Scientist: The starting design is a 65-residue minibinder against large ribosomal subunit protein uL24A.

The target sequence is: MAKQSLDVSSDRRKARKAYFTAPSSQRRVLLSAPLSKELRAQYGIKALPIRRDDEVLVVRGSKKGQEGKISSVYRLKFAVQVDKVTKEKVNGASVPINLHPSKLVITKLHLDKDRKALIQRKGGKLE

The starting binder is: QDGPELTKEELLRMRAYARRYASETVAEYRREGKLEMAEVAKEGHEAIDREQEAVKQAYEAAERQ

This is the structural model for those sequences.
Amino acid sequence: MAKQSLDVSSDRRKARKAYFTAPSSQRRVLLSAPLSKELRAQYGIKALPIRRDDEVLVVRGSKKGQEGKISSVYRLKFAVQVDKVTKEKVNGASVPINLHPSKLVITKLHLDKDRKALIQRKGGKLE
Amino acid sequence: QDGPELTKEELLRMRAYARRYASETVAEYRREGKLEMAEVAKEGHEAIDREQEAVKQAYEAAERQ
Repeated sequence: MAKQSLDVSSDRRKARKAYFTAPSSQRRVLLSAPLSKELRAQYGIKALPIRRDDEVLVVRGSKKGQEGKISSVYRLKFAVQVDKVTKEKVNGASVPINLHPSKLVITKLHLDKDRKALIQRKGGKLE
Repeated sequence: QDGPELTKEELLRMRAYARRYASETVAEYRREGKLEMAEVAKEGHEAIDREQEAVKQAYEAAERQ
């Protein structure tokens, strides 16, 4: 592609700035899950990137209906592990199950400064 | 650290997996008669997919520079 778009406005600079964070954003968006109806009403947004310490409901698979807190986020594997959502090995040991975030719904948010800023950028409300 | 950056092909493959899982989730809720849950899931995953498309478009715009 020899031809390029001209970038002649401040809105184009903002798009370019967003691009320089895009690799992080790509991984973050792939690890997003829908918010529950209650959280949508409270925060005014429909989905967020999943974070450690969020509480989630498993809505698909053999563990459907179980709830728990996110204990680990494996960004490279696109998987999360949820406290109390485990399987037993033949030897009786309990091991965490890797879950894709599209099989989860966020039921409680862990909030920090960066998370609050993200909610506001997406057009949400913080109380 | 967060590990290596995704390639464009890895991004597209993971989006395809996410779309399939979302579609199956919505279909399962509908089969169970949980129509409100189906709409909640559908709308959330559509919002996620819109963000994924915006990231892809920003990535492609930067490749052209």

How does it sit?

Colleague: It lays an opening loop and two helices across the target. Binder Leu11, Met14 and Ile48 cover a patch around target Leu30, Ala33 and Phe78, while binder glutamates pair with target Lys37, Arg40, Arg60, Lys64 and Lys122. All structures and binding effects here are predicted by computation, not measured. Each design is compared with the best so far, called the reference.

Scientist: What happens with Thr25→Ile in helix 1 and Ala58→Lys in helix 2?

Colleague: The pair is expected to hurt, so the start remains the reference. Binder Thr25 rests against target Arg60, and Ala58 only grazes target Tyr19. The altered binder cannot be placed reliably, so contacts don't reveal which change is responsible.

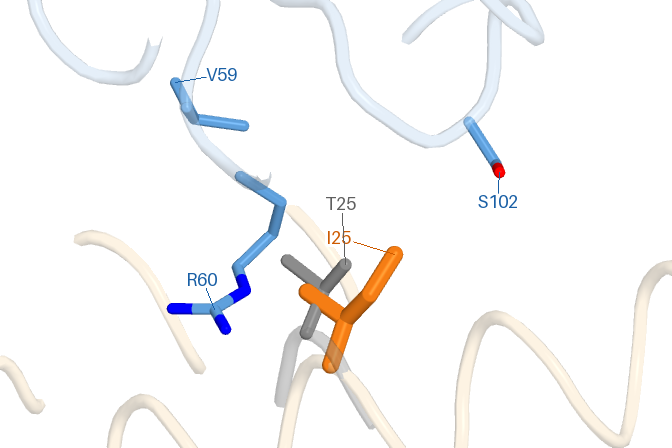
Thr25→Ile is shown with the old side chain gray, the new one orange, and target Val59, Arg60 and Ser102 blue. These views use one predicted model apiece and draw its polar contacts as dashes; a bond that most other predictions lack is treated as absent in the text.

Scientist: And Ala41→Ile, in helix 2?

Colleague: By the model, this design is more likely to bind, and it becomes the reference. Alanine scarcely reaches target Pro34 and Arg40, whereas isoleucine settles against target Val59 and Val105. The larger hydrophobic side chain probably fills space that a methyl group leaves open.

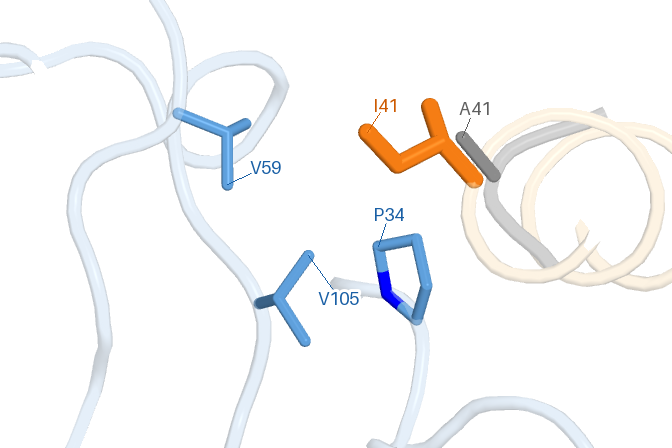
Ala41→Ile appears beside target Pro34, Val59 and Val105.

Scientist: What about His45→Val, one turn along?

Colleague: Predicted binding is about the same, so histidine stays. Its ring lies against target Pro34 and Ser102, while valine just brushes Pro34. New contacts from binder Tyr21 and Tyr29 may offset the loss.

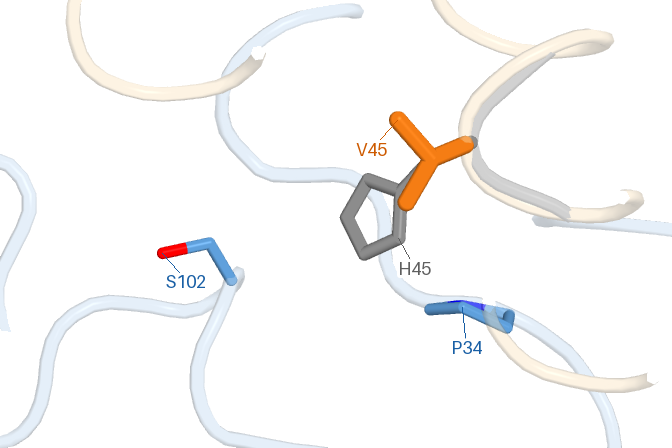
His45→Val is drawn with target Pro34 and Ser102.

Scientist: Suppose helix 2 takes Glu39→Tyr and Tyr59→Leu.

Colleague: That is expected to make little difference, and neither is kept. Binder position 39 hardly meets target Arg40 either way. Leucine at 59 preserves tyrosine's contact with target Thr21 and adds target Gln26, without evident benefit.

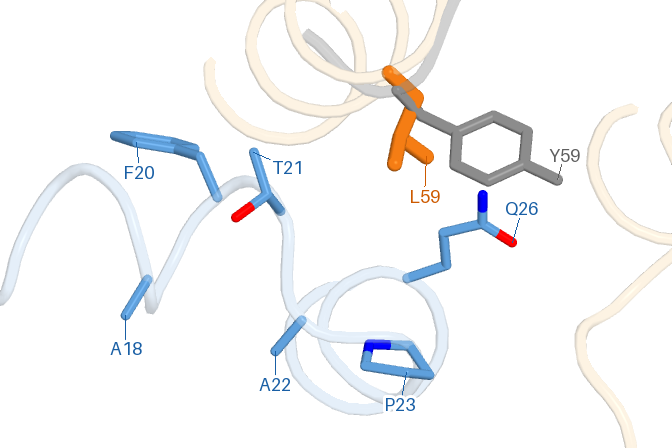
Tyr59→Leu appears with target residues including Thr21, Pro23 and Gln26.

Scientist: How does Glu28→Phe in helix 1 fare?

Colleague: The model finds it about as likely to bind, so the reference holds. Phenylalanine lies along target Arg60 and Lys64, replacing glutamate's salt bridges, and binder Glu24 loses its bridge too. Those basic residues have long hydrocarbon stems, so packing may compensate for charge pairing.

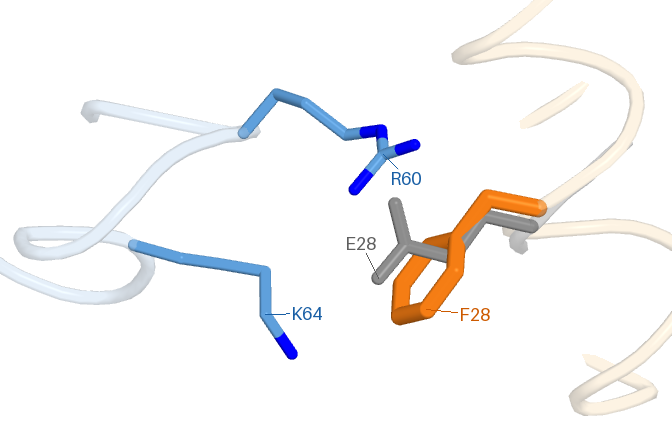
Glu28→Phe is shown with target Arg60 and Lys64.

Scientist: What of Glu32→Asp in helix 1 with Gly44→Asn in helix 2?

Colleague: They are expected to hurt badly, and both are dropped. In the reference, Glu32 pairs with target Lys64, and Gly44 lightly touches target Pro34, Arg40, Lys46 and Ala47. The new design has no dependable bound arrangement. Asparagine may crowd the space around glycine, but the shorter aspartate could also contribute.

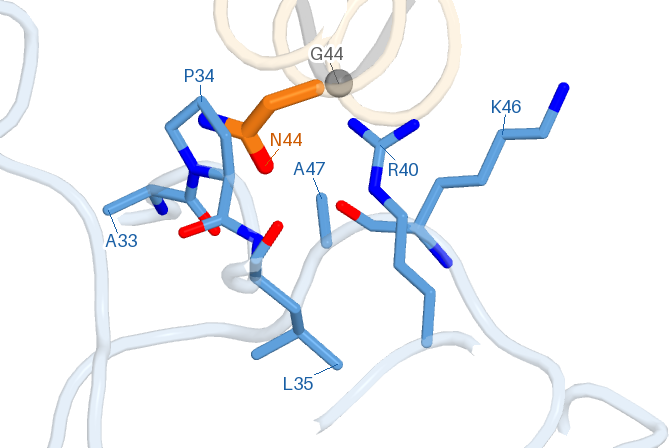
Gly44→Asn is overlaid on the reference's pose, among target Pro34, Arg40, Lys46 and Ala47.

Scientist: And Glu51→Asp in helix 2?

Colleague: It is expected neither to help nor to hurt, so glutamate remains. Aspartate keeps the salt bridge to target Lys122 but gives up contact with target Val29, suggesting that the extra carbon matters little.

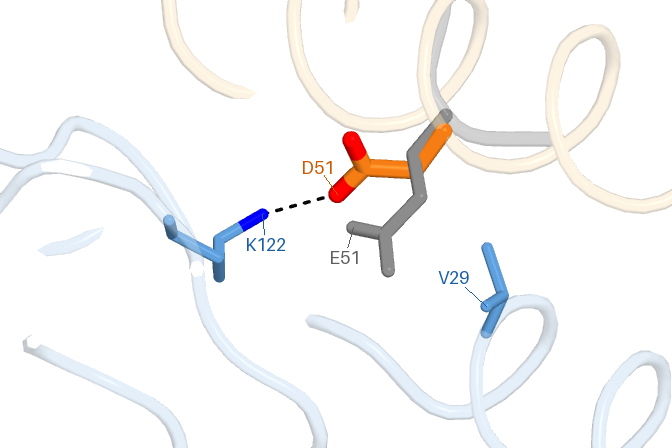
Glu51→Asp appears with target Val29 and Lys122.

Scientist: What does Tyr21→Glu do in helix 1?

Colleague: This change is expected to help, and it joins Ile41 in the reference. Tyrosine leans on target Lys103; glutamate instead forms a salt bridge with target Arg60. A negative charge plausibly suits this basic patch better than an aromatic ring does.

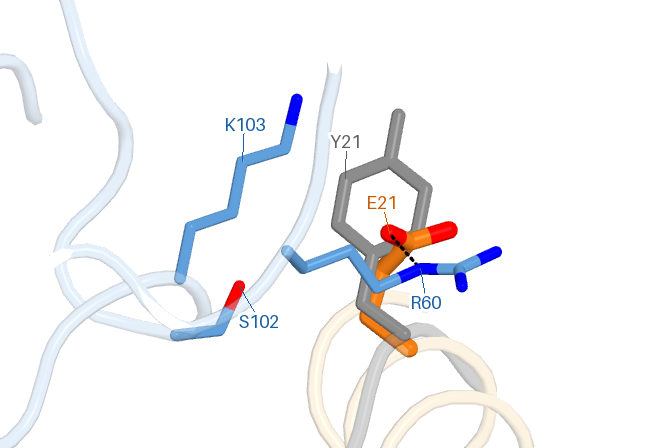
Tyr21→Glu is drawn with target Arg60, Ser102 and Lys103.

Scientist: How about Glu5→Pro in the opening loop?

Colleague: The binding prediction hardly moves, and the change is left out. Glutamate skims target Thr21, while proline rests on target Pro23. Proline also restricts the backbone, but neither feature seems to matter much here.

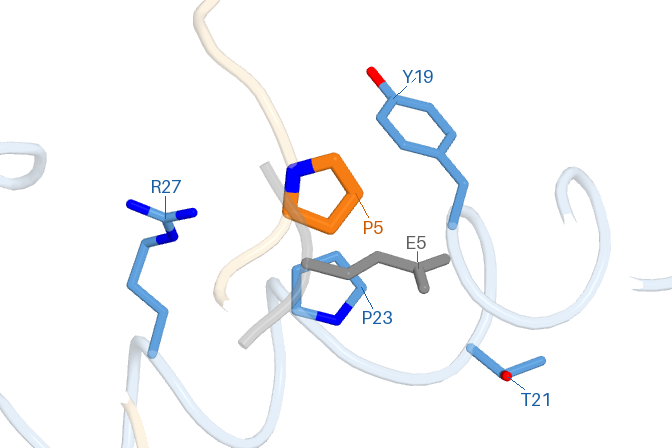
Glu5→Pro appears near target Tyr19, Thr21, Pro23 and Arg27.

Scientist: And Met14→Trp in helix 1?

Colleague: By the model, binding is about equally likely, so methionine stays. Both side chains cover target Leu30 and Phe78, and tryptophan also reaches target His100. Meanwhile binder Val40 loses its packing and backbone hydrogen bond with target Arg40, which may cancel the gain.

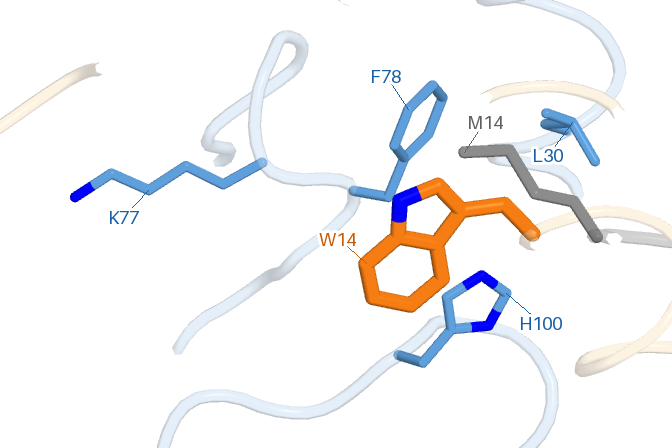
Met14→Trp is shown with target Leu30, Lys77, Phe78 and His100.

Scientist: What follows from Pro4→Glu in the loop and Tyr17→Phe in helix 1?

Colleague: The design is less likely to bind, by the model, and is set aside. Binder position 4 trades a backbone hydrogen bond to target Arg27 for contact with target Leu76, and binder Met14 leaves target Leu30. Either ring at 17 meets target His100, so the loop change is the likelier cause, though it isn't isolated.

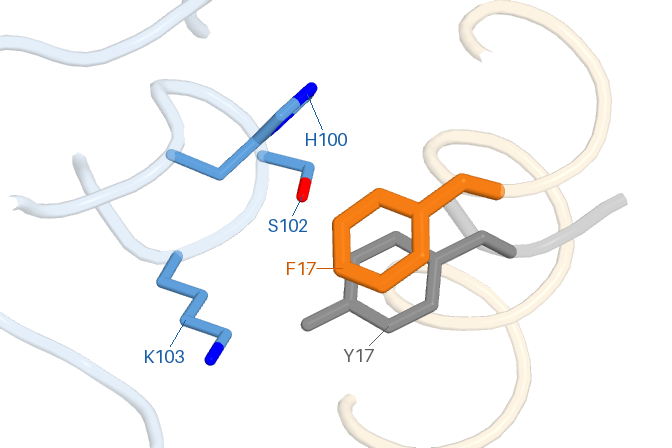
Tyr17→Phe appears beside target His100, Ser102 and Lys103.

Scientist: Consider Val40→Asn with Gln52→Leu, both in helix 2.

Colleague: Their expected effect is neutral, leaving the reference unchanged. Valine contacts target Lys37 and Arg40, with a backbone hydrogen bond to the latter; asparagine hydrogen-bonds to that arginine and the backbone of target Leu35. Leucine, like glutamine, lies against target Val29 and Leu30. It looks like an even exchange.

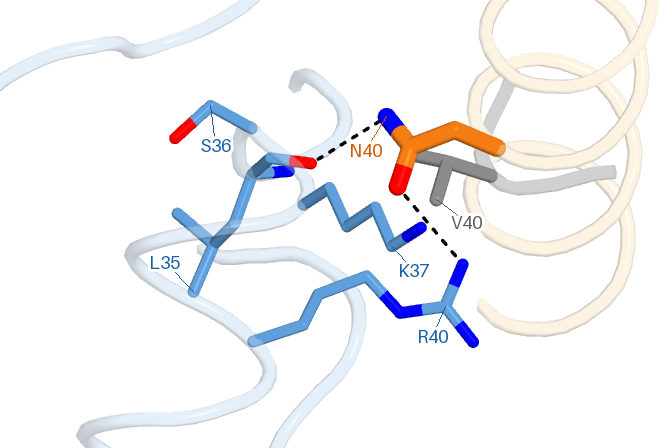
Val40→Asn is drawn with target Leu35, Ser36, Lys37 and Arg40.

Scientist: What about Ile41→Lys in that helix?

Colleague: The model makes this design far less likely to bind, so isoleucine is retained. Isoleucine nestles against target Val59 and Val105, but with lysine the binder has no reliable placement. Burying a charge against two valines is probably costly, which fits isoleucine's advantage over alanine at a hydrophobic site.

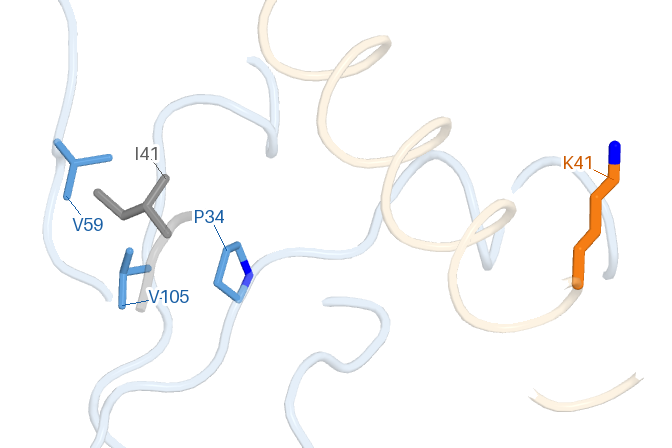
Ile41→Lys is overlaid on the reference's pose, beside target Pro34, Val59 and Val105.

Scientist: And Pro4→Gln in the loop with Ile48→Asn in helix 2?

Colleague: Together they are expected to hurt, and neither carries forward. Glutamine loses proline's backbone hydrogen bond to target Arg27 and finds no lasting partner. Isoleucine covers target Ser32, Ala33 and Ala47; asparagine keeps only the serine, adding a hydrogen bond to the backbone of target Val29. A looser loop or lost hydrophobic packing could each explain it.

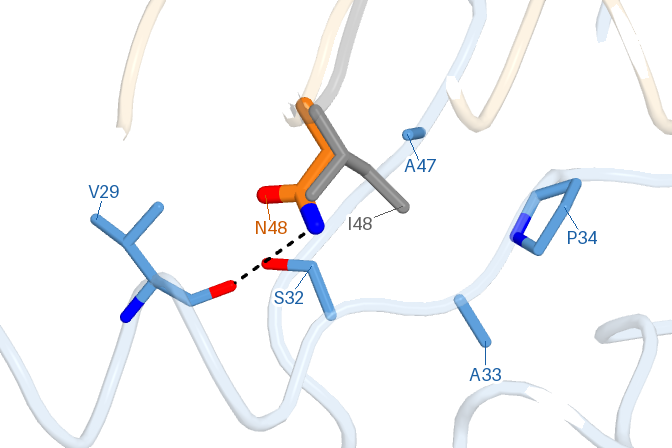
Ile48→Asn appears among target Val29, Ser32, Ala33 and Ala47.

Scientist: How do Leu11→Phe and Ala18→Ile fare in helix 1?

Colleague: The pair is expected to help, and both enter the reference. Leucine touches target Leu30, while phenylalanine also spans target Gln26 and Val29. Alanine hardly reaches target Ser102, while isoleucine meets it along with target Leu30 and His100. Binder Gln52 and Tyr59 gain hydrogen bonds too. Fuller packing around target Leu30 is a plausible reason, but neither change can take the credit alone.

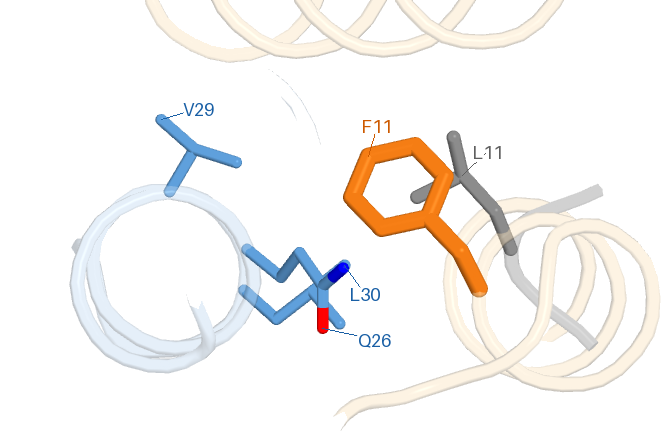
Leu11→Phe is shown with target Gln26, Val29 and Leu30.

Scientist: What does Asp2→Val do in the loop?

Colleague: Predicted binding stays level, so aspartate remains. The contact shifts from target Ser24 to Pro23, and binder Phe11 loses touch with target Gln26. A hydrophobic side chain seems to offer no net advantage here.

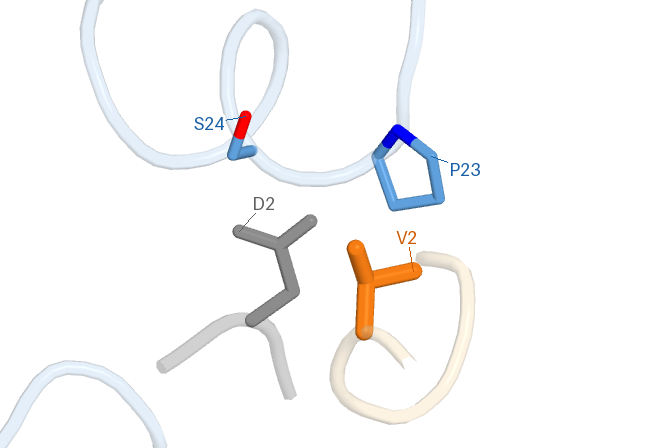
Asp2→Val appears near target Pro23 and Ser24.

Scientist: And Asp2→Glu?

Colleague: It too is about as likely to bind, by the model, and isn't adopted. Glutamate gives up aspartate's contact with target Ser24 without a stable replacement, suggesting that this position contributes little.

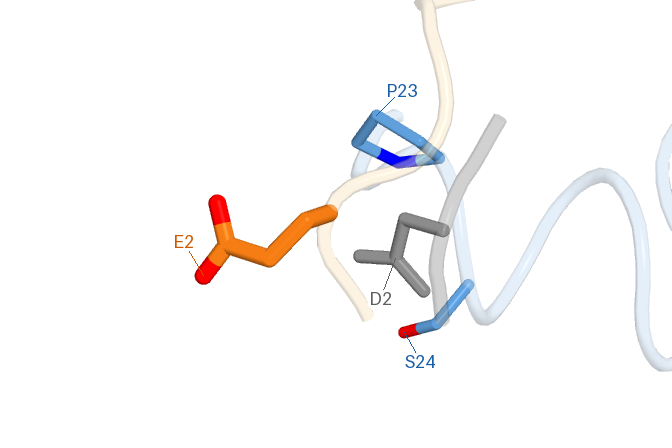
Asp2→Glu is drawn with target Pro23 and Ser24.

Scientist: What about Glu43→Asp in helix 2?

Colleague: No real effect is expected, and the reference stands. Glutamate bridges to target Arg40 and Lys46, while the shorter aspartate pairs only with the arginine. The lysine bridge appears dispensable.

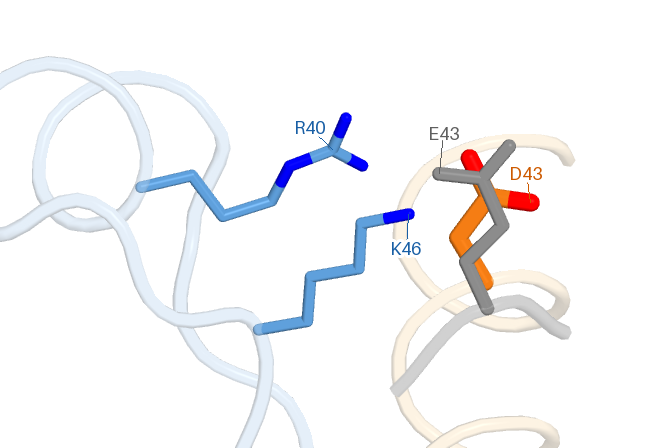
Glu43→Asp is shown with target Arg40 and Lys46.

Scientist: Which design comes out best overall?

Colleague: The one carrying Leu11→Phe, Ala18→Ile, Tyr21→Glu and Ala41→Ile. By the model, it is far more likely to bind than the start, and its interface is confidently predicted.

Its sequence is: QDGPELTKEEFLRMRAYIRREASETVAEYRREGKLEMAEVIKEGHEAIDREQEAVKQAYEAAERQ

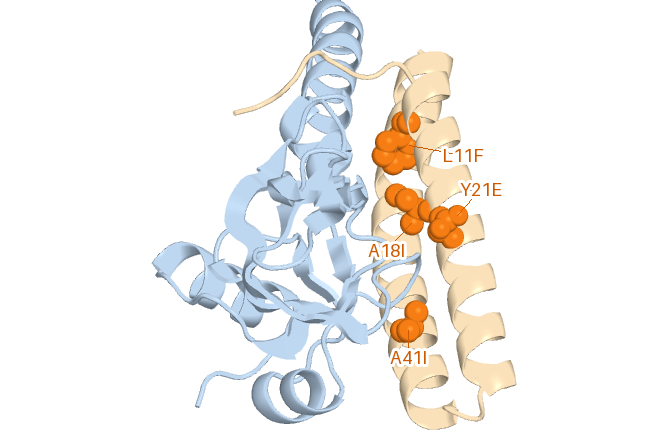
The whole final complex shows the target pale blue, the binder pale orange, and side chains that differ from the start as orange spheres.

Scientist: So what does this target want from a binder?

Colleague: The predictions favor well-filled hydrophobic contacts bordered by acidic residues. The clearest case is isoleucine at binder position 41, against target Val59 and Val105. Binder Phe11 and Ile18 are favored as a pair around target Leu30, with binder Met14 and Ile48 extending the nonpolar surface. Glutamate is favored at binder position 21, joining Glu24, Glu28 and Glu32 opposite target Arg60 and Lys64.

The predictions argue against lysine at binder position 41. They also suggest care in replacing binder Pro4, Thr25, Gly44 or Ile48, although that evidence comes only from paired changes. Binder positions 2, 5, 14, 28, 43, 45 and 51 tolerate the substitutions tried without gaining from them, so an added contact alone is no reason to expect stronger binding.